The target was a DUF2202 domain-containing protein from Thermococcaceae, possibly a single domain of it.

Target sequence: MDMVLQLIEKYNLTDPVEGKGIGEFSNPEIQALYNQLVARGEESEIEALKVGALIEEIDIKDLEEWLSKVDNEDIKIVFENLMEGSKNHLRAFTKVLANNYGVKYSPQVLSEEEYQSIVGN

Starting nanobody (VHH), numbered sequentially along the chain: QVQLQESGGGLVQAGGSLRLSCAVSGSGFVIISVDWYRQAPGKQRELVASLFLQDYPEYADSVKGRFTITRDNAKNTVYLQMNSLKPEDTAVYYCHALAIGRLLSRELYHYWGQGTQVTVSS

Structure prediction before any mutation:
């Protein structure tokens, strides 16, 4: 399946989980949006953090769907590692929202149950 | 693909009100913002109101206090309530969405409706 290989190359070869921190994204347009929001002030930083959290929700959901379709064990390991990284970033974004701004993030892509299983409850 | 369908435009007297609707449909995307732009003849298209992440409305200075952008999540519809309308509000109003793709692409996509005419007579 060419789409699965394309996703592995996009996430694994050009944007490895190791070395990526909070607010680092592989897509340059998303990175530019995030950076512009952060630079504009406190309320825009909250918006940037919510964009980051939303991107991680999307990545987790997409990787879950790809894992249900993939039979290659080496590819599954890569997807599982990418998904765990996305979960860590979601935890980081939502923790910063709560601790620094008093903002409770609500999931928009993940179900509430999935979200709570990742960020705690 | 995202599809945007505007409605609610028309002719109204100055001081009157209209409510525009933008119905959002389609699959394979996650919406970041839904916005209203307008374009009067001979002028550039300008941002009127933006609803970013469903929680963050912003308005052009020329419409602050008169226009309100809201969302009905159950209907996947964004509204622009326009009060105290002036002849200078006459324009074609466009719904715009900024969206992120699912599964194959993490690109930012811009989608536009076809527009709805608002005419404010003096």
């Amino acid at each position: 399946m060419d789409m699965v290989l394309q996703l592995i190359e996009k996430y694994n070869l050009t944007d490895p989980v190791e070395g990526k921190g909070i607010g680092e994204f592989s897509n340059p347009e998303i990175q530019a949006l995030y950076n512009q929001l952060v630079a504009r002030g406190e309320e825009s930083e909250i918006e940037a953090l919510k964009v980051g959290a939303l991107i991680e929700e999307i990545d987790i959901k997409d990787l879950e769907e790809w894992l249900s379709k993939v039979d290659n064990e080496d590819i599954k390991i890569v997807f599982e590692n990418l998904m765990e990284g996305s979960k860590n970033h979601l935890r980081a974004f939502t923790k910063v929202l709560a601790n620094n701004y008093g903002v409770k993030y609500s999931p928009q892509v993940l179900s509430e149950e999935e979200y709570q299983s990742i960020v705690g409850n | 693909q995202v599809q945007l369908q505007e409605s609610g435009g028309g002719l109204v007297q100055a001081g009157g009100s209209l409510r525009l609707s933008c119905a959002v449909s389609g699959s394979g995307f996650v919406i970041i913002s839904v916005d209203w732009y307008r374009q009067a003849p001979g002028k550039q298209r300008e941002l009127v109101a933006s609803l970013f992440l469903q929680d963050y409305p912003e308005y052009a200075d020329s419409v602050k206090g008169r226009f309100t952008i809201t969302r009905d999540n159950a209907k996947n519809t964004v509204y622009l309530q326009m009060n105290s309308l002036k002849p200078e509000d006459t324009a074609v109003y466009y719904c715009h969405a900024l969206a992120i793709g699912r599964l194959l692409s993490r690109e930012l996509y811009h989608y536009w409706g076809q527009g709805t005419q608002v005419t404010v007579s003096s």

Nothing here was measured in a lab; all structures and binding effects are computational predictions.

## Variant 1: L104Y

Leu104, in the binder's CDR3, lay against Trp66 of the target. With tyrosine there, the design ranked higher and became the baseline. Tyr104 had the same partner, so the contacts did not explain the gain, although an aromatic ring may have covered the tryptophan better.

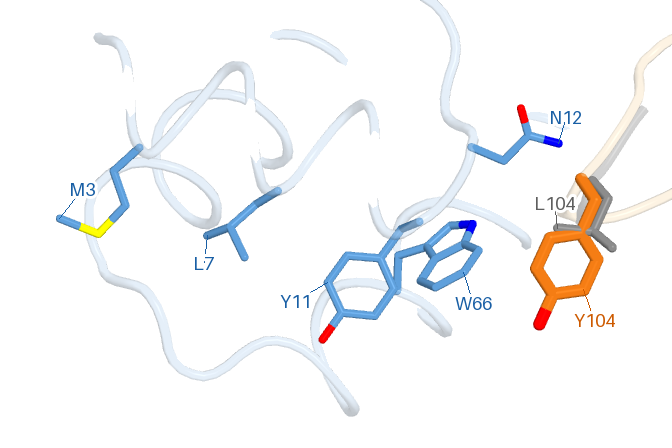
L104Y near target Met3, Leu7, Tyr11 and Trp66, with the old side chain gray, the new one orange and target residues blue. Dashes in these pictures mark polar contacts in a single prediction; some don't hold up in repeat predictions, and the text doesn't count them.

## Variant 2: R106L

Arg106, also in CDR3, formed salt bridges with target Asp59 and Asp62, touched Ile58 and made a backbone hydrogen bond to Asn27. Predicted affinity fell sharply with leucine, and the baseline stayed. No reliable binding pose emerged. Losing the charge pairing was a plausible cause, at least in this version of the loop.

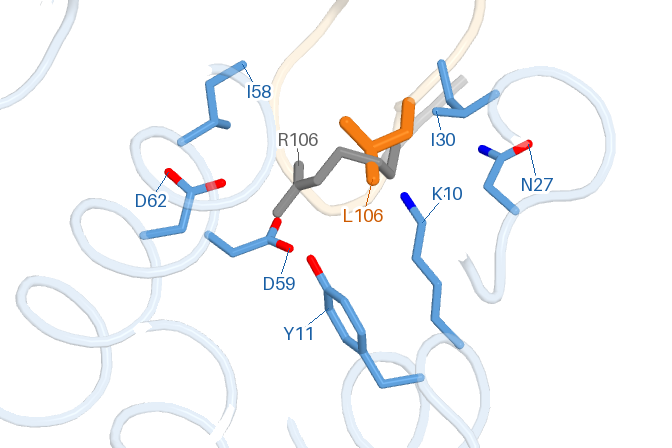
R106L with target Asn27, Ile58, Asp59 and Asp62.

## Variant 3: P57T, Y104L, R106L

In the baseline, CDR2's Pro57 had no consistent target contact, Tyr104 rested on target Trp66, and Arg106 paired with Asp59 and Asp62. This combination was a better predicted binder, and all three replacements were carried forward.

Leu106 kept the arginine's contacts with target Asn27 and Ile58 without the salt bridges, Leu104 met Met3, and Thr57 made no steady contact. Binder Tyr56 lost its hydrogen bond to target Lys50. Arginine was evidently dispensable at 106 in this setting, but whether Thr57, the restored Leu104 or both made the difference could not be separated.

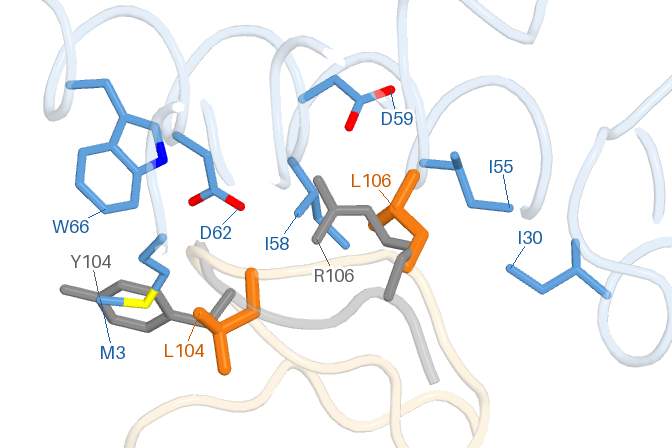
R106L and Y104L with target Met3, Ile58, Asp59, Asp62 and Trp66.

## Variant 4: L103V

CDR3's Leu103 sat against Asp62, Glu65 and Trp66 on a target helix, with its backbone hydrogen-bonded to Asp62. Valine was predicted to be harmful and was dropped. It only grazed those residues and Met3, and neighboring Arg102 lost its salt bridge to target Asp62. The shorter side chain probably could not reach far enough to seat the loop.

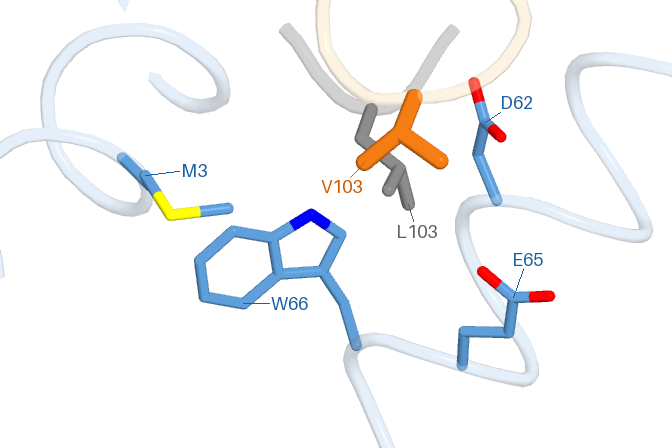
L103V with target Met3, Asp62, Glu65 and Trp66.

## Variant 5: F52L, Y56R, L106R

In CDR2, Phe52 contacted target Leu37, Glu47 and Val51, while Tyr56 lay along Glu43, Ser44 and Glu47. Leu106 touched Asn27 and Ile58. The variant was much less likely to bind, by the model, and was discarded. It could not be placed on the target with confidence. Removing both aromatic rings may have cost too much packing, but no replacement was isolated.

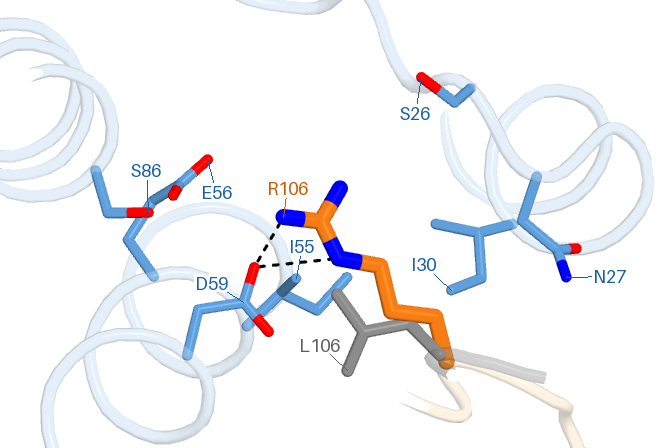
L106R with target Asn27, Ile30, Ile55 and Asp59.

## Variant 6: L106I

Leu106 leaned on target Ile58 and made a backbone hydrogen bond to Asn27. Predicted affinity rose with isoleucine, which entered the baseline. Ile106 rested against target Asp59 instead. That contact hardly explained the improvement, though branching close to the backbone may have favored a useful CDR3 shape.

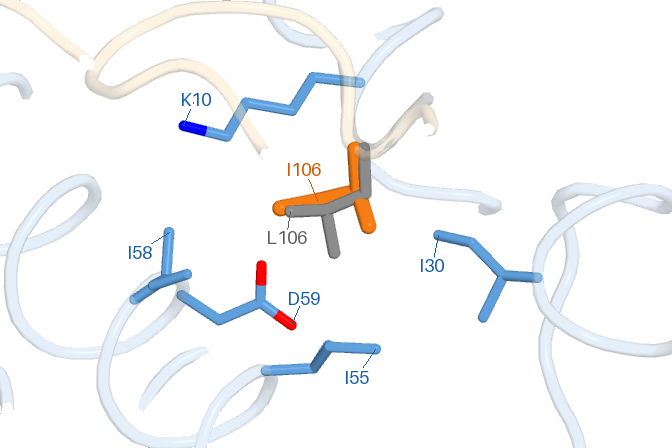
L106I with target Ile30, Ile55, Ile58 and Asp59.

## Variant 7: E107V

Glu107, in CDR3, only brushed target Asn27 and Ile30. The valine variant ranked far lower, leaving the baseline in place. Val107 was just as peripheral, but the loop's contacts changed: Ile106 gained target Ile30, Ile55 and Ile58, while Leu103 lost its packing against Asp62 and Trp66. The glutamate may have mattered through loop conformation more than direct contact.

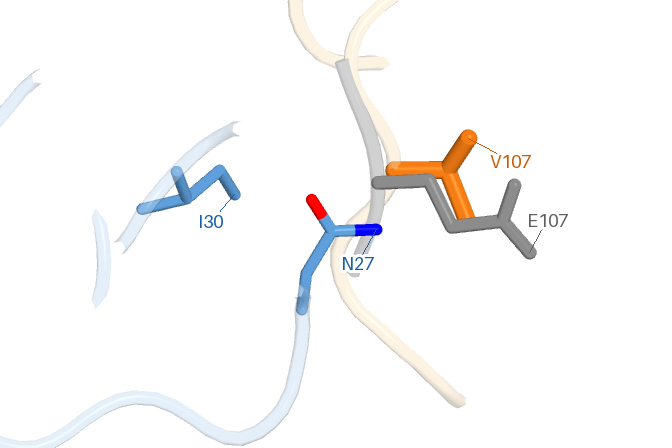
E107V with target Asn27 and Ile30.

## Variant 8: F52K

The binder's Phe52 covered a mostly nonpolar patch of target Leu33, Leu37 and Val51, bordered by Glu47. Lysine made a much poorer predicted binder and was not kept. The model found no dependable pose. Any attraction to Glu47 was presumably outweighed by losing the ring and placing a charge against hydrophobic side chains.

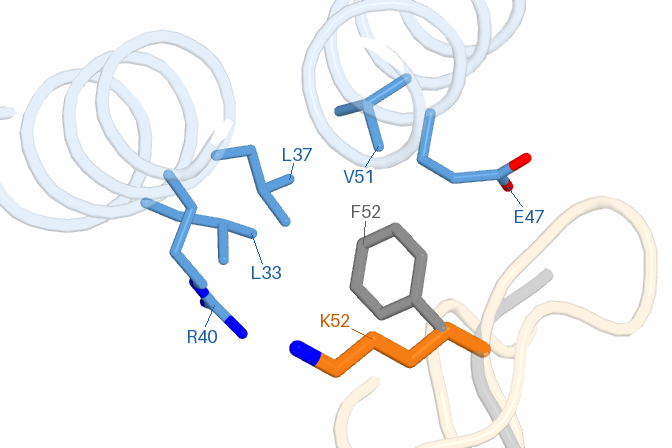
F52K laid onto the baseline pose, with target Leu33, Leu37, Glu47 and Val51.

## Variant 9: R102G, L103Y, S105A

In CDR3, Arg102 lay against target Lys61 and formed salt bridges with Asp62 and Glu65. Leu103 engaged Asp62, Glu65 and Trp66, and Ser105 skimmed Lys10. Together, the replacements were predicted to be very harmful, and none was retained.

Gly102 had no lasting contact, Tyr103 held only target Trp66, and Ala105 settled against Lys10. Losing the hold on the acidic helix face was a likely cause, though the blame could not be divided.

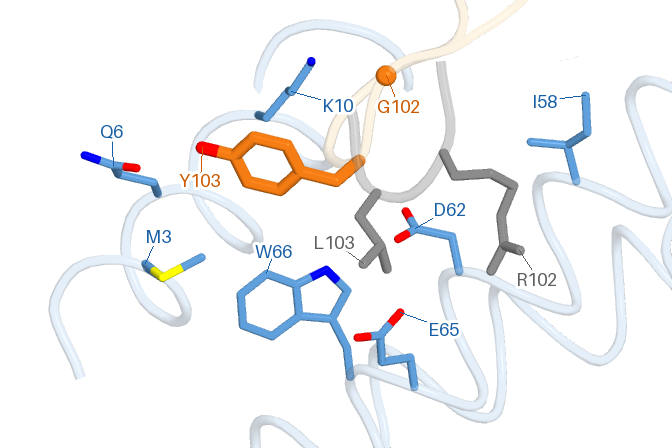
L103Y and R102G with target Asp62, Glu65 and Trp66.

## Variant 10: I32V, R102A, S105G

CDR1's Ile32 lightly touched target Leu54, Arg102 paired with Asp62 and Glu65, and Ser105 grazed Lys10. Predicted affinity fell steeply, so the baseline stood. Ala102 touched target Asp62 but could not form salt bridges, and Val32 and Gly105 made only glancing contacts. This again suggested a role for Arg102, although glycine could also have loosened the loop.

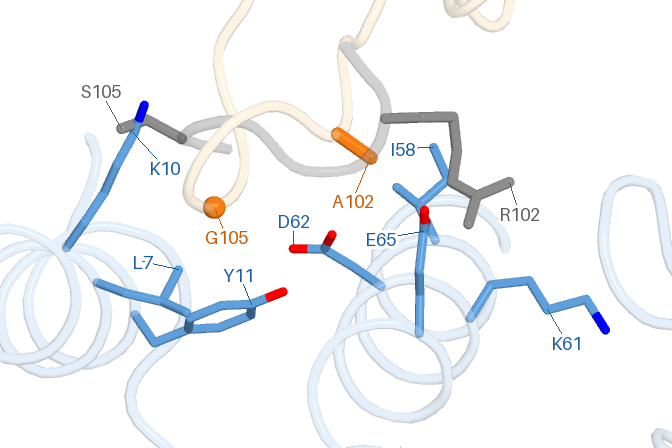
R102A and S105G with target Lys10, Lys61, Asp62 and Glu65.

## Variant 11: Y56F, L103P, H110T

Tyr56 lay along target Glu43, Ser44 and Glu47, Leu103 engaged the helix around Asp62, and CDR3's His110 hydrogen-bonded to Glu29. This variant ranked much lower and was set aside.

The pose shifted, with binder Ser33, Asp35 and Phe52 now meeting target Arg40. Phe56 contacted Glu47 and Lys50, Pro103 made only faint contacts, and Thr110 lost Glu29. Proline has no backbone NH to donate and may have distorted CDR3, but the other replacements also removed polar groups.

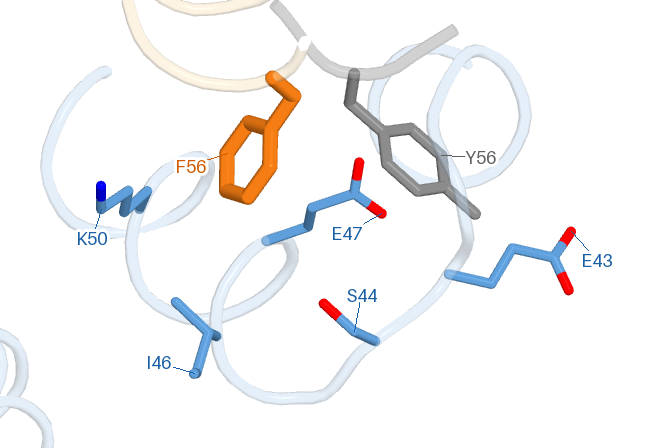
Y56F with target Glu43, Ser44, Glu47 and Lys50.

## Variant 12: L108K

Leu108, late in CDR3, nestled against target Glu29, Ile30 and Leu33. With lysine, the design was far less likely to bind, by the model, and the baseline remained. No convincing pose was found. As at position 52, the site seemed to need nonpolar packing more than a partner for a nearby glutamate.

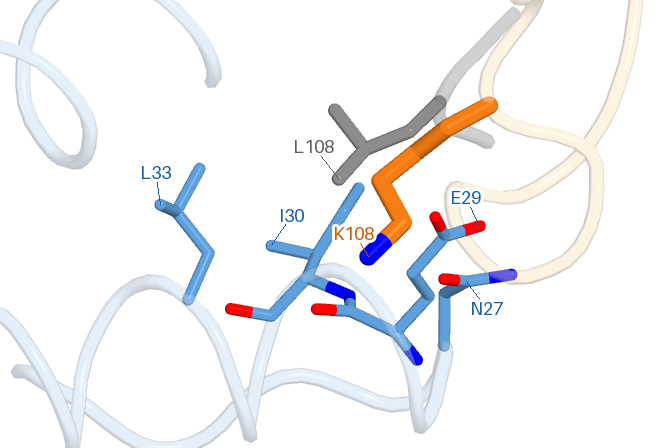
L108K laid onto the baseline pose, with target Asn27, Glu29, Ile30 and Leu33.

## Variant 13: S105N

The binder's Ser105 made slight contact with target Lys10. Asparagine gave a poorer predicted binder and was not adopted. Its own contact was equally slight, but Leu103 lost target Trp66 and Ile106 lost Asp59, while Leu104 gained Leu7. The replacement may have nudged the loop out of its preferred position.

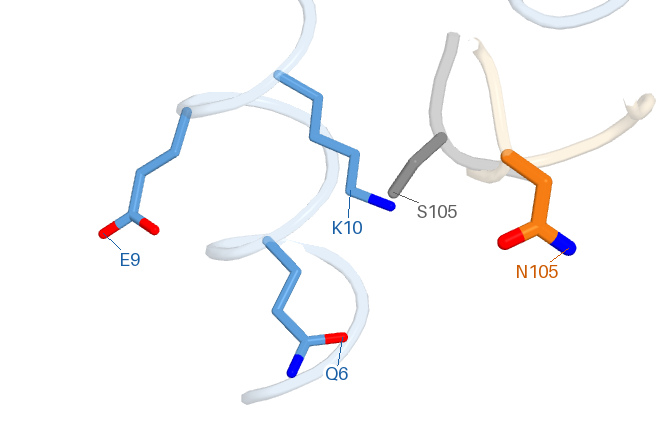
S105N with target Gln6, Glu9 and Lys10.

## Variant 14: I32L

Ile32, in CDR1, just reached target Leu54. Leucine was predicted to be harmless, but with no clear gain the baseline kept isoleucine. Leu32 brushed target Leu33 and Leu54, suggesting that this lightly engaged position could accept either of these similar side chains.

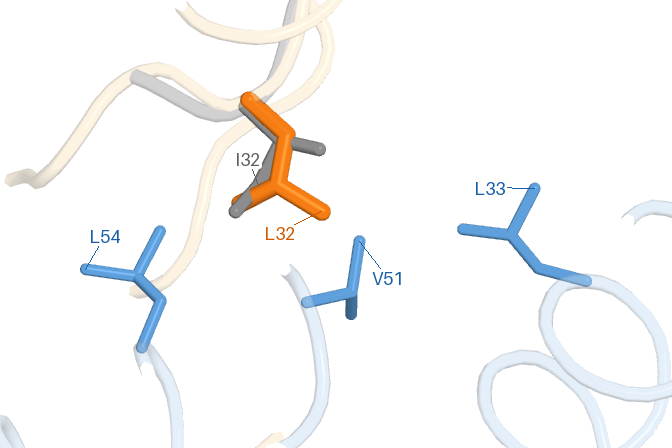
I32L with target Leu33, Val51 and Leu54.

## Variant 15: I32T, L103Y, E107R

Ile32 skimmed target Leu54, Leu103 sat against Asp62, Glu65 and Trp66, and Glu107 grazed Asn27 and Ile30. Predicted affinity fell a long way, and the variant was dropped. There was no trustworthy pose to inspect. Positions 103 and 107 had each been sensitive alone, so either could have contributed, as could the polar threonine.

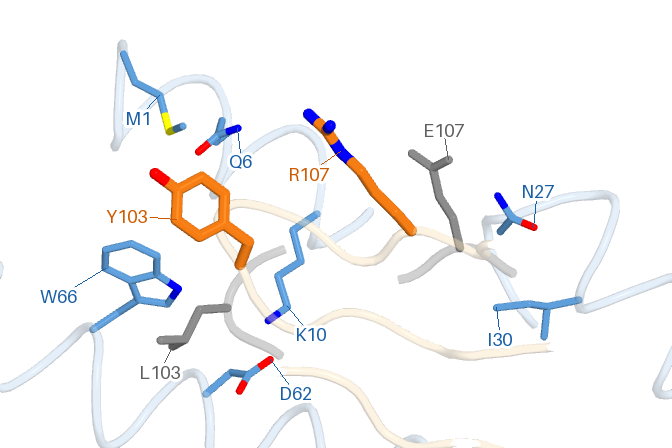
L103Y and E107R laid onto the baseline pose, with target Asn27, Ile30, Asp62 and Trp66.

## Variant 16: L103Q, L104I, I106V

Leu103 lay against target Asp62, Glu65 and Trp66, Leu104 made a backbone hydrogen bond to Lys10, and Ile106 touched Asp59. The combination ranked lower and was not carried forward.

Gln103 kept the backbone bond to target Asp62 and hydrogen-bonded to Glu65, but no longer packed against Trp66. Ile104 merely brushed Gln6, and Val106 moved to Lys10. The new polar contact apparently could not offset the combined losses.

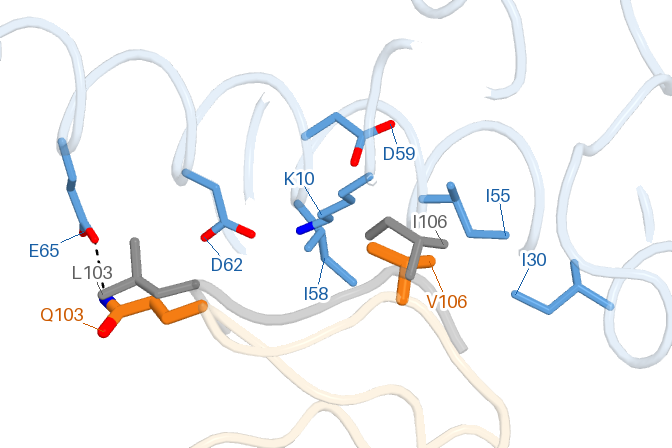
I106V and L103Q with target Lys10, Asp59, Asp62 and Glu65.

## Variant 17: L103R

Leu103 occupied the spot beside target Trp66 and the acidic Asp62 and Glu65. Arginine was predicted to be harmful, and leucine stayed. Arg103 found no stable partner, and binder Val30 lost target Ile58 and Val109, although Ile106 gained hydrophobic contacts. Leucine's shape and nonpolar surface probably mattered more here than complementary charge.

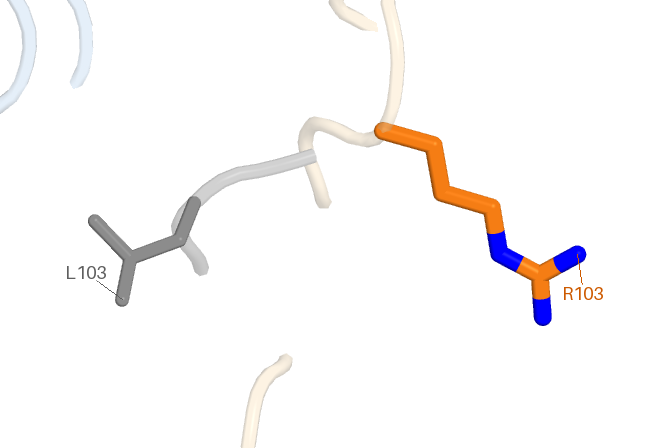
L103R with the baseline binder laid onto the new pose, where no target residue was close enough to draw.

## Variant 18: V30Y

CDR1's Val30 fitted against target Leu54, Ile58 and Val109. Tyrosine made a far poorer predicted binder, so the baseline was unchanged.

Tyr30 reached the same residues, but binder Phe52 lost target Leu33 and Val51, and Arg102 lost its salt bridge to Asp62. New contacts, including a salt bridge from binder Asp55 to target Lys50, did not compensate. The larger ring may have pushed the other loops out of place.

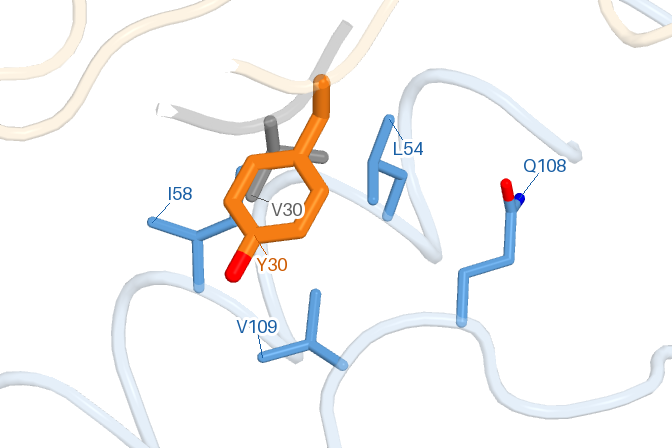
V30Y with target Leu54, Ile58, Gln108 and Val109.

## The resulting design and what the target favored

Variant 6 was the best overall. It differed from the start only by P57T and R106I, yet ranked far higher and had a confidently predicted interface.

Final sequence: QVQLQESGGGLVQAGGSLRLSCAVSGSGFVIISVDWYRQAPGKQRELVASLFLQDYTEYADSVKGRFTITRDNAKNTVYLQMNSLKPEDTAVYYCHALAIGRLLSIELYHYWGQGTQVTVSS

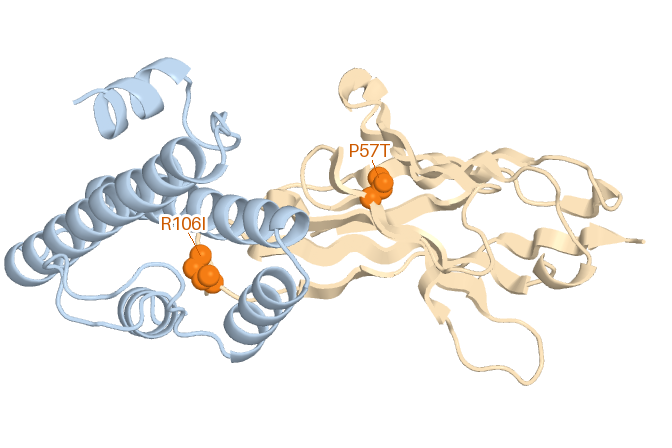
The whole final complex, with the target pale blue, the binder pale orange and side chains that differ from the start as orange spheres.

The predictions favored well-fitted hydrophobic side chains against the target's helices. These were a compact Val30 against target Leu54, Ile58 and Val109, an aromatic Phe52 over Leu33, Leu37 and Val51, Leu103 beside Trp66, and Leu108 against Ile30 and Leu33. Binder Leu53 and Ile100 added nonpolar packing but were never varied. At 106, isoleucine was preferred to leucine, and arginine's salt bridges were not essential.

Polar contacts accompanied this packing, with binder Arg102 pairing with target Asp62 and Glu65, Glu58 with Arg40, and His110 with Glu29. Tyr56 lay along target Glu43, Ser44 and Glu47. None of these binder residues was tested alone, though both variants lacking Arg102 ranked far lower.

The predictions argued against putting positive charges at 52, 103 or 108, even with target acids nearby, and against shortening Leu103 or adding a bulky ring at 30. They also favored keeping Ser105 and Glu107, which had little contact with the target but seemed to help position CDR3.